# Binding a Tepidibacillus phosphohydrolase

A tryptophan sits on a helix of the target, a phosphohydrolase from Tepidibacillus, in a site that mixes hydrophobic side chains with polar loops. An 86-residue minibinder meets this site mainly through its first and third helices.

Target sequence: MIEKAVAELKQYFILDEKRVAYGLKVLQHAEEIAEQEQIQDEKMKQVIALTSLFSHIGIQEAEKKYRSTGGKYQELEGPPIAKEILERSGVEQDVIDRTLYIIGHQYTFNKIDGIDFQIIWEAKLLVNLEEKNLYHDPQHYPDMDRIFSTQAGKEKLKKLFNIN

Starting binder: MKKEKKEKFYDQANDIFSELFEAGDHITEDDQEDIMDEAEEELLELIEEVEDEDDDEDDKEEVKAVLYQYISVMKILFIIFFFSPQ

Backbone model:
Amino acid sequence: MIEKAVAELKQYFILDEKRVAYGLKVLQHAEEIAEQEQIQDEKMKQVIALTSLFSHIGIQEAEKKYRSTGGKYQELEGPPIAKEILERSGVEQDVIDRTLYIIGHQYTFNKIDGIDFQIIWEAKLLVNLEEKNLYHDPQHYPDMDRIFSTQAGKEKLKKLFNIN
Amino acid sequence: MKKEKKEKFYDQANDIFSELFEAGDHITEDDQEDIMDEAEEELLELIEEVEDEDDDEDDKEEVKAVLYQYISVMKILFIIFFFSPQ
């Protein structure tokens, strides 16, 4: 299932490998956090993996329609695209519905309503901190411990900031 | 202050945040800072609205504390998700 989802992502983002790379980096962090948080529900693990891979699936359509990759436009355009791909891939509807909810609210932090969503949130933050080289001055981010709530995510953040 | 009234203030704060996520990556670094400064100003104005309410002072302090936290977190989230220093 995940191998097919990666193939669908690569086909959708043909010639835009950075978007595929982003999804794979989010997936790596999210699965490591989920393992350390002892997530064992198979449907929840599917939601975490698929949401990680497809979190940016709306970015090209957002730019095309609105001349903006802004989070609100990605939340608007991502779910219909992911829905079509996931349905033809044979993913169960409750997994699809949860995946689309998270993609559709991924930049609306007051809508985080479960550990699956929180894990995606933390994984995306870690990837963005790494890619933008924002981890060198941790004093510029004094409230990061209020953004990260999982123990695994907090440990990954500390390692990234090289904080004891 | 009733729970519903507190939640309306929090919803207003989230509306201000959602405007930041409309900015996207096509605007300049200076424009991004201006958008953040405007959002902070709007949140500070909302805090003043809470202070002006005819409600219990403990409830008003609770709501203001949350709104001040929105300001602190807003700047971090905008930078991490949308600011491009390179």
């Amino acid at each position: 299932m995940i191998e097919k989802a990666v193939a669908e992502l690569k086909q959708y983002f043909i010639l835009d490998e950075k978007r595929v790379a982003y999804g794979l980096k989010v997936l790596q962090h999210a699965e490591e956090i989920a393992e350390q948080e002892q997530i064992q529900d198979e449907k929840m693990k599917q939601v975490i993996a698929l949401t990680s891979l497809f979190s940016h699936i709306g970015i090209q359509e957002a730019e095309k329609k609105y001349r903006s990759t802004g989070g609100k436009y990605q939340e608007l355009e991502g779910p219909p695209i992911a829905k079509e791909i996931l349905e033809r891939s044979g993913v169960e509807q409750d997994v699809i519905d949860r995946t689309l909810y998270i993609i559709g609210h991924q930049y609306t932090f007051n809508k985080i309503d479960g550990i699956d969503f929180q894990i995606i949130w933390e994984a995306k933050l870690l990837v963005n901190l790494e890619e933008k080289n924002l981890y060198h001055d941790p004093q510029h981010y004094p409230d990061m411990d209020r953004i990260f709530s999982t123990q695994a995510g907090k440990e990954k953040l500390k390692k990234l900031f090289n904080i004891n | 202050m009733k729970k519903e009234k507190k939640e309306k203030f929090y919803d207003q704060a989230n509306d201000i945040f959602s405007e930041l996520f409309e900015a996207g990556d096509h605007i300049t670094e200076d424009d991004q800072e201006d958008i953040m400064d405007e959002a902070e100003e709007e949140l500070l104005e909302l805090i003043e609205e809470v202070e002006d309410e005819d409600d219990d002072e403990d409830d008003k302090e609770e709501v203001k504390a949350v709104l001040y936290q929105y300001i602190s977190v807003m700047k971090i989230l905008f930078i991490i998700f949308f600011f491009s220093p390179q």

All structures and effects on binding here are computed estimates, not measurements. Each trial alters the baseline, the best design so far.

## Trial 1

Problem: Binder Glu22 touches target Ser68 and Tyr73 and forms a salt bridge with Lys72; binder Ser84 has no lasting contact. How do Glu22 to Val and Ser84 to Asp rate for binding?

Solution: Beneficial, by prediction, and both enter the baseline. Val22 still rests against target Lys72 and Tyr73, while Asp84 finds no stable partner. The salt bridge seems dispensable, but the contacts do not explain the gain.

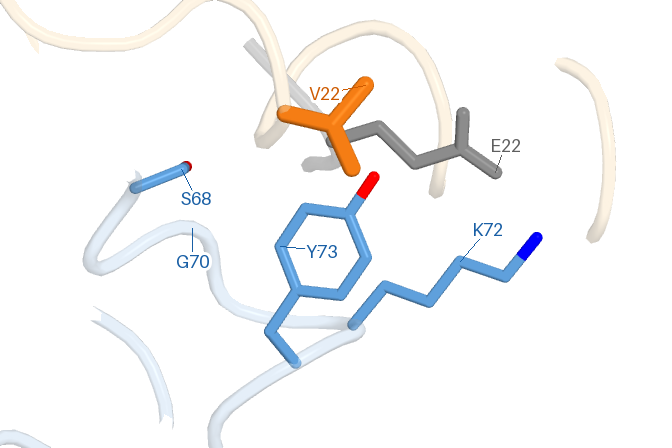
Glu22 to Val, old side chain gray and new orange, with target Ser68, Lys72 and Tyr73 in blue. These views use one predicted model apiece and draw its polar contacts as dashes; a bond that most other predictions lack is treated as absent in the text.

## Trial 2

Problem: Binder Tyr70 and Ser72 hydrogen-bond to target Asn110 and Arg146, respectively. Are Tyr70 to Lys and Ser72 to Asp likely to strengthen binding?

Solution: No, they are predicted to weaken it greatly. No reliable bound arrangement emerges. Losing the aromatic ring or adding charges at the interface could be responsible.

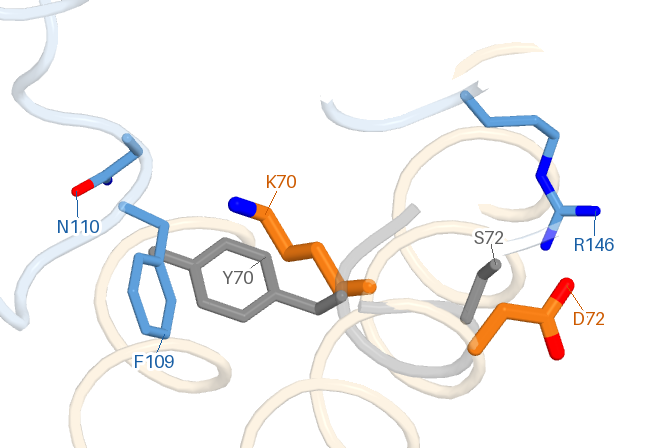
Tyr70 to Lys and Ser72 to Asp, near target Phe109, Asn110 and Arg146.

## Trial 3

Problem: Binder Phe17 grazes target Tyr107, and binder Leu77 lies against target Trp121. How does a variant with Phe17 to Leu and Leu77 to Phe compare with the baseline?

Solution: It is expected to underperform badly, and its placement is uncertain. A rigid ring may crowd the tryptophan, though shrinking residue 17 could also matter.

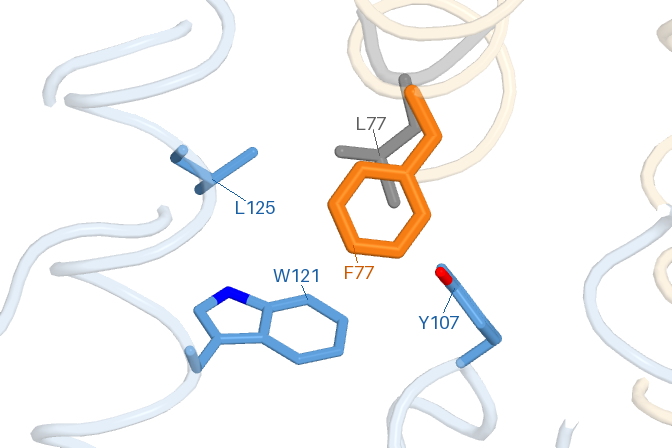
Leu77 to Phe, beside target Tyr107, Trp121 and Leu125.

## Trial 4

Problem: Binder Tyr70 hydrogen-bonds to target Asn110, and binder Val73 meets target Phe109. True or false: Tyr70 to Arg with Val73 to Ser loosens binding?

Solution: True, predicted binding is far weaker. The binder has no dependable position, perhaps because both replacements remove hydrophobic surface facing this target loop.

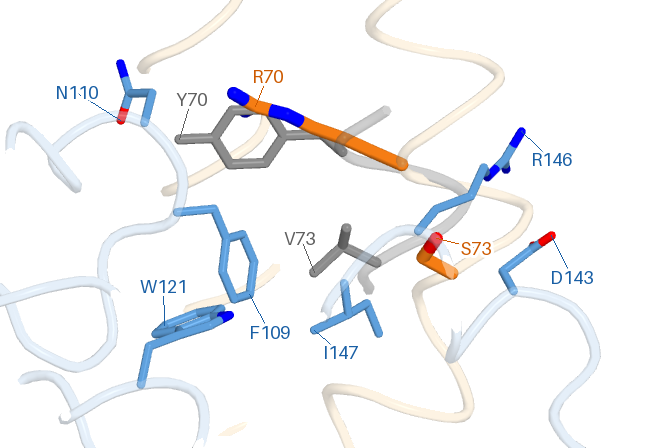
Tyr70 to Arg and Val73 to Ser, near target Phe109, Asn110 and Ile147.

## Trial 5

Problem: Binder Ser72 hydrogen-bonds to target Arg146, while binder Val73 touches target Phe109. Would Ser72 to Gly and Val73 to Arg be worth keeping?

Solution: No, modelled binding declines sharply, leaving no trustworthy complex. Glycine may destabilize the helix, and arginine may push a charge against hydrophobic surface.

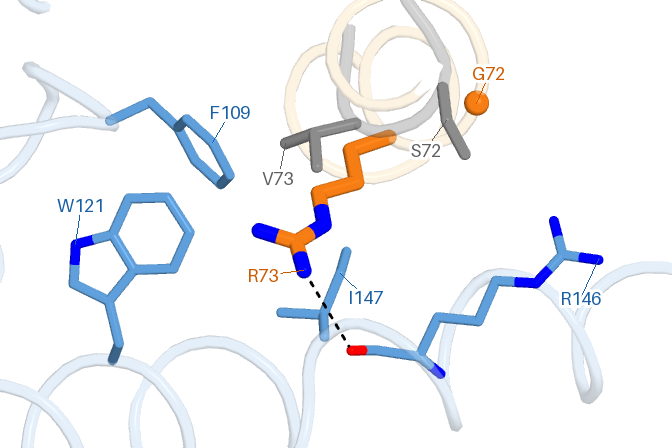
Ser72 to Gly and Val73 to Arg, with target Phe109, Arg146 and Ile147.

## Trial 6

Problem: Binder Asn14 brushes target Thr108 and Asn110; binder Ile79 rests on target Leu134. How do Asn14 to Glu and Ile79 to Phe rate?

Solution: Harmful, according to the prediction. Glu14 meets target Thr108, and Phe79 keeps target Leu134 while its backbone bonds to Lys132. Binder Ser72 loses its bond to target Arg146, but the contacts offer no clear cause.

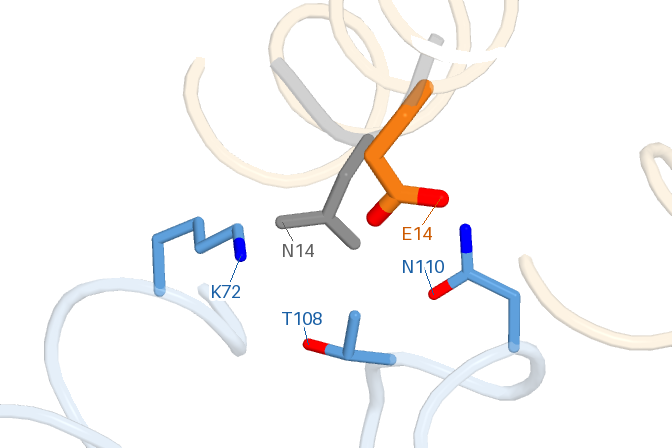
Asn14 to Glu, near target Thr108 and Asn110.

## Trial 7

Problem: Binder Ile80 nestles among target Leu125, Asn128, Leu129 and Met144; binder Pro85 has no regular partner. Are Ile80 to Tyr and Pro85 to His likely to strengthen binding?

Solution: No, much weaker binding is expected, and the binder cannot be placed reliably. Tyrosine may be too large and polar for this mostly hydrophobic pocket, although its effect is not isolated.

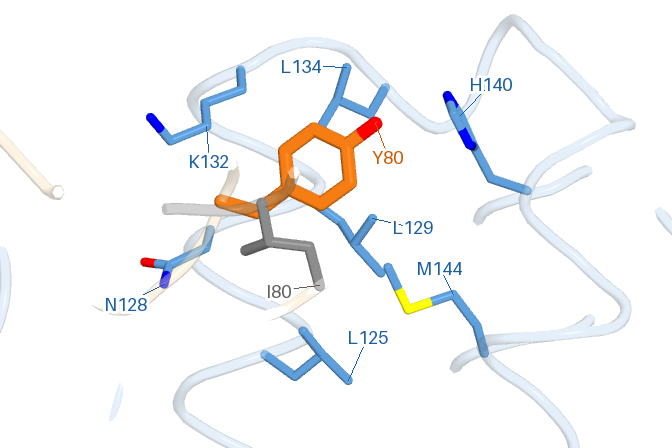
Ile80 to Tyr, among target Leu125, Asn128, Leu129 and Met144.

## Trial 8

Problem: Binder Ser18 skims target Lys72, and Asp25, in a binder loop, lies near the like-charged target Glu63. How does Ser18 to Asp with Asp25 to Glu compare with the baseline?

Solution: The pair is predicted to outperform it by a wide margin and is carried forward. Asp18 settles against target Lys72. Glu25, though still near target Glu63, hydrogen-bonds to Ser68 and Thr69, plausibly thanks to its longer reach. Elsewhere, binder Glu7 gains a salt bridge with target Lys111, and binder Asn14 a hydrogen bond to target Asn110.

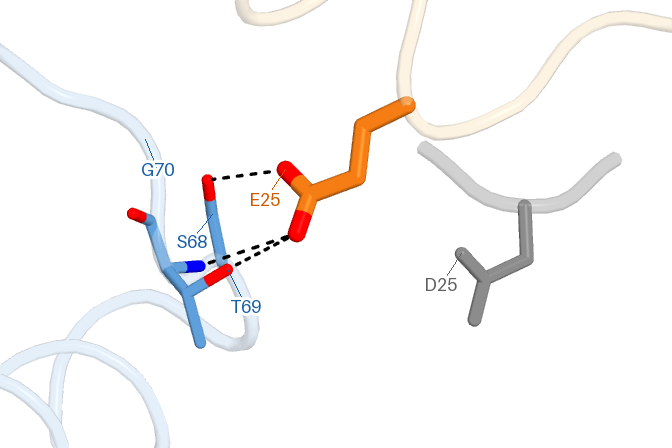
Asp25 to Glu by target Ser68, Thr69 and Gly70, with the old binder overlaid on the new pose.

## Trial 9

Problem: Binder Ile76 contacts target His140, Asp143 and Met144; binder Leu77 contacts target Trp121. True or false: Ile76 to Val with Leu77 to Met binds less tightly than the baseline?

Solution: True, as modelled. Val76 trades target His140 for Ile147, and Met77 reaches target Tyr107 as well as Trp121. The smaller valine may fill its space less well.

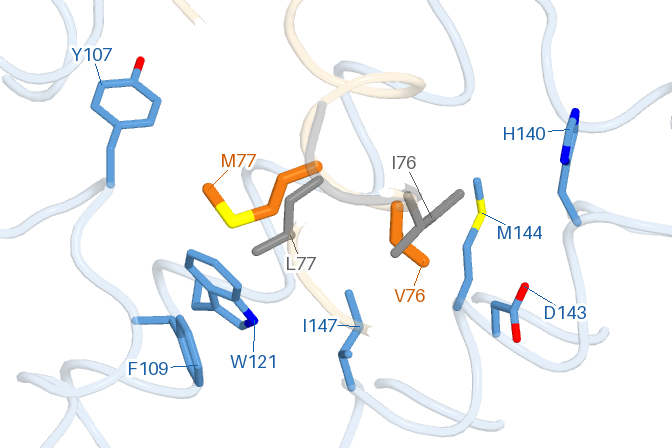
Ile76 to Val and Leu77 to Met, with target Tyr107, Trp121, His140 and Met144.

## Trial 10

Problem: Binder Phe81 sits against target Tyr107, Trp121 and Leu125; binder Asp84 grazes target Lys132. Would Phe81 to Met and Asp84 to Glu be worth adopting?

Solution: No, computed binding falls steeply. Glu84 leans on target Lys132, but Met81 only brushes that lysine and leaves the ring's former partners. Lost aromatic packing is the likely cost.

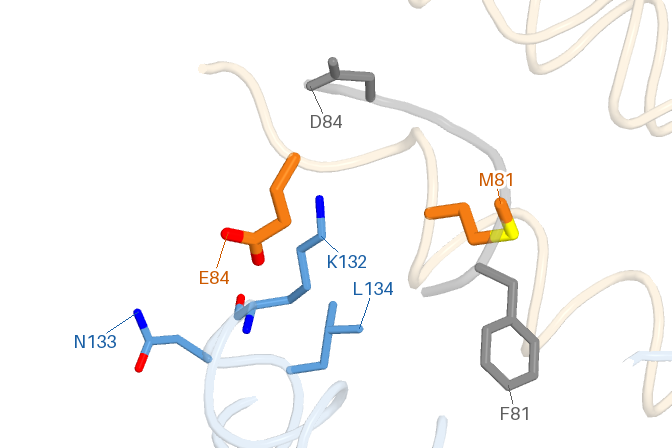
Phe81 to Met and Asp84 to Glu by target Lys132, Asn133 and Leu134, with the old binder overlaid on the new pose.

## Trial 11

Problem: Binder Tyr10 and Pro85 lightly touch target Asn110 and Lys132, respectively. How do Tyr10 to Asp and Pro85 to Leu rate?

Solution: Very harmful, the prediction suggests. Asp10 hydrogen-bonds to target Asn110, and Leu85 reaches target Thr69 and Gly70. However, the binder shifts, and its Glu7, Asn14 and Glu25 lose polar links. New contacts apparently need not repay a disturbed fit.

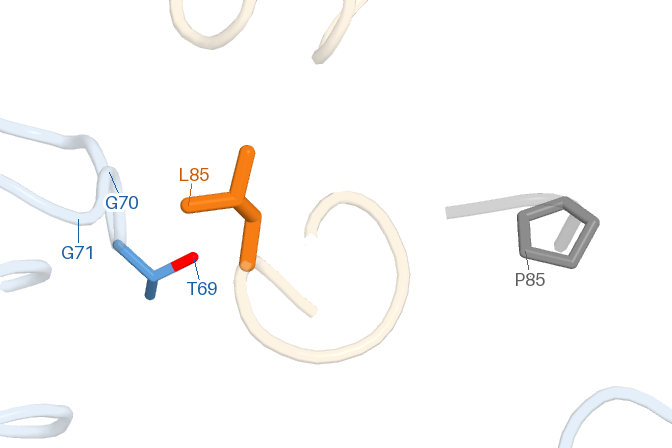
Pro85 to Leu by target Thr69, Gly70 and Gly71, with the old binder overlaid on the new pose.

## Trial 12

Problem: Binder Glu25 hydrogen-bonds to target Ser68 and Thr69; binder Phe82 covers target Gly71 and Tyr107. Are Glu25 to Leu and Phe82 to Trp likely to strengthen binding?

Solution: No, a large loss is predicted. The binder moves, Leu25 meets target Lys72 and Tyr73, and Trp82 makes only glancing contact. Leucine's side chain cannot replace glutamate's hydrogen bonds, and tryptophan may be too bulky.

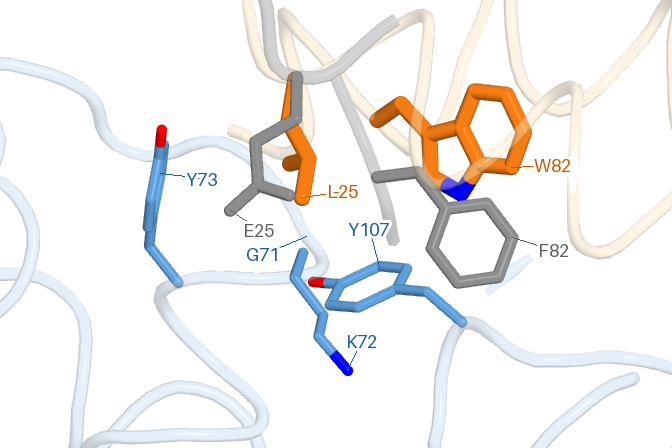
Glu25 to Leu and Phe82 to Trp by target Gly71, Lys72, Tyr73 and Tyr107, with the old binder overlaid on the new pose.

## Trial 13

Problem: Binder Leu77 touches target Trp121, and the backbone of binder Phe83 bonds to target Lys132. How does Leu77 to Met with Phe83 to Lys compare with the baseline?

Solution: It is expected to roughly match the baseline, which stays unchanged. Met77 turns to target Tyr107, and Lys83 just reaches target Lys132. Methionine appears tolerable, which points tentatively to Val76 as the liability in trial 9.

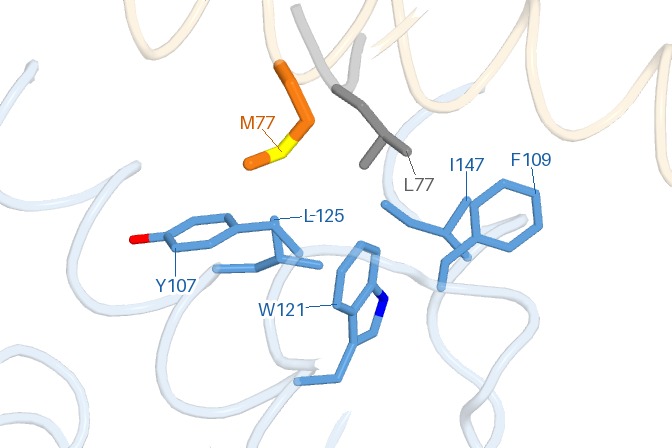
Leu77 to Met, near target Tyr107, Phe109 and Trp121.

## Trial 14

Problem: Binder Tyr70 touches target Phe109 and hydrogen-bonds to Asn110; binder Phe81 meets target Tyr107, Trp121 and Leu125. True or false: Tyr70 to Trp with Phe81 to Tyr weakens binding?

Solution: True, and the modelled drop is large. The binder repositions, Trp70 keeps its neighbors without the hydrogen bond, and Tyr81 touches target Tyr107 and Asn128 but leaves Trp121 and Leu125. Aromatic character alone seems insufficient; the added hydroxyl may suit this hydrophobic patch poorly.

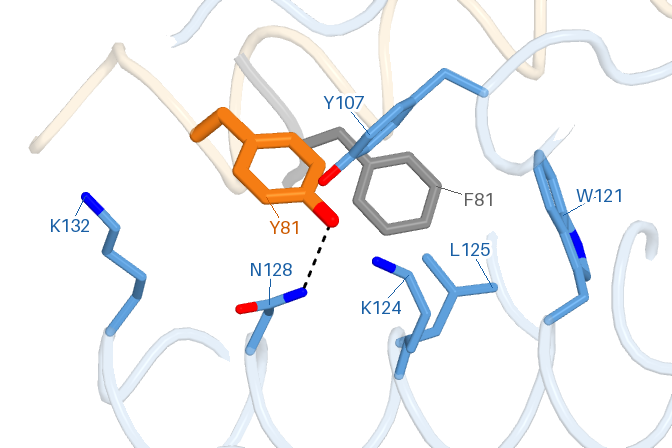
Phe81 to Tyr, with target Tyr107, Trp121, Leu125 and Asn128.

## Trial 15

Problem: Binder Val66 makes no consistent contact, while binder Val73 lies against target Phe109 and Ile147. Would Val66 to Met and Val73 to Leu be worth keeping?

Solution: Yes, predicted binding improves, and both join the baseline. Met66 brushes target Phe109 and Asn110, Leu73 retains valine's partners, and binder Leu77 now also reaches Phe109. Longer hydrophobic side chains may fit more snugly around that ring, though neither replacement earns sole credit.

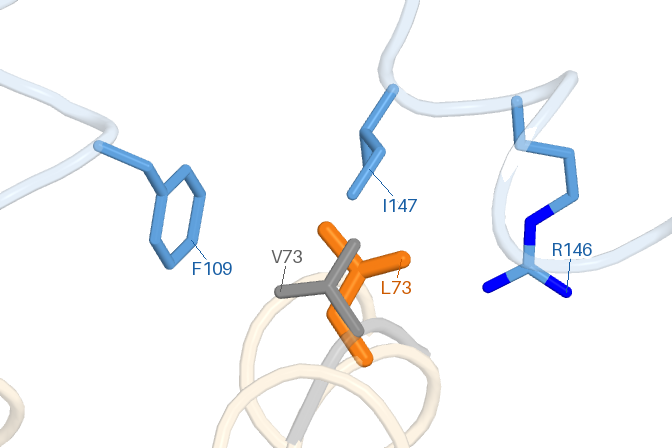
Val73 to Leu, beside target Phe109, Arg146 and Ile147.

## Trial 16

Problem: In the current baseline, binder Phe21 and Phe83 have no persistent target contacts. How do Phe21 to Asp and Phe83 to Lys rate?

Solution: Beneficial, as computed, and both are kept. Asp21 lies against target Gly70 and hydrogen-bonds to the backbone of Gly71, while the backbone of Lys83 bonds to target Lys132. Glycines leave the main chain accessible, which plausibly suits a small hydrogen-bond acceptor.

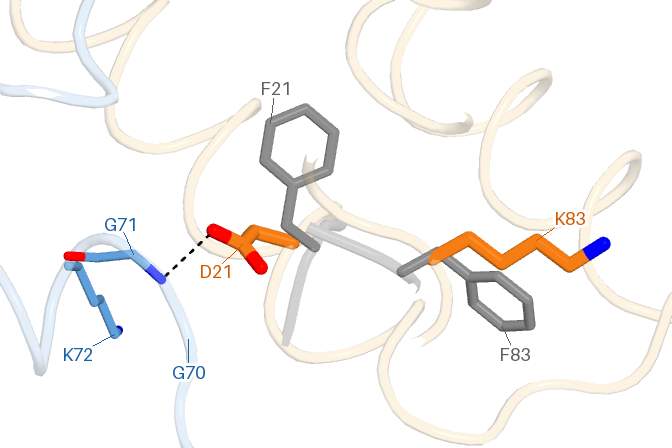
Phe21 to Asp and Phe83 to Lys, with target Gly70, Gly71 and Lys72.

## The resulting design

The best design comes from trial 16 and is predicted to bind far better than the start. It carries the new binder residues Asp18, Asp21, Val22, Glu25, Met66, Leu73, Lys83 and Asp84.

Final binder: MKKEKKEKFYDQANDIFDELDVAGEHITEDDQEDIMDEAEEELLELIEEVEDEDDDEDDKEEVKAMLYQYISLMKILFIIFFKDPQ

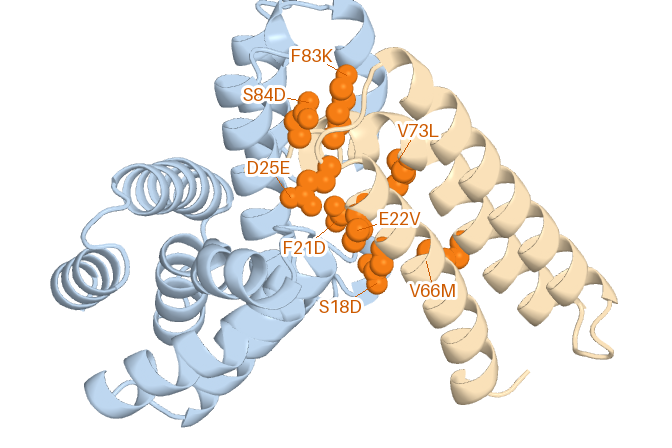
The final complex, with the target pale blue, the binder pale orange and side chains that differ from the start as orange spheres.

## What this target wants

The predictions favor a closely fitted hydrophobic face on the binder's third helix: leucine at 73 against target Phe109 and Ile147, isoleucine at 76 by Met144, leucine at 77 on Trp121, isoleucine at 80 against Leu125 and Leu129, and phenylalanine at 81 against Tyr107 and Trp121. Binder Tyr70 adds packing and a hydrogen bond to target Asn110.

Facing the target's stretch from Ser68 to Lys72, they favor acidic binder residues: aspartate at 18 and 21, and the longer glutamate at 25. Binder Glu7 and Asn14 supply polar links to target Lys111 and Asn110.

Because replacements come in pairs, preferences at single positions remain inferences. With that caution, the predictions argue against charge at binder position 70, polar residues at 73, a smaller side chain at 76, aromatic bulk at 77 or 80, and exchanging Phe81, even for tyrosine.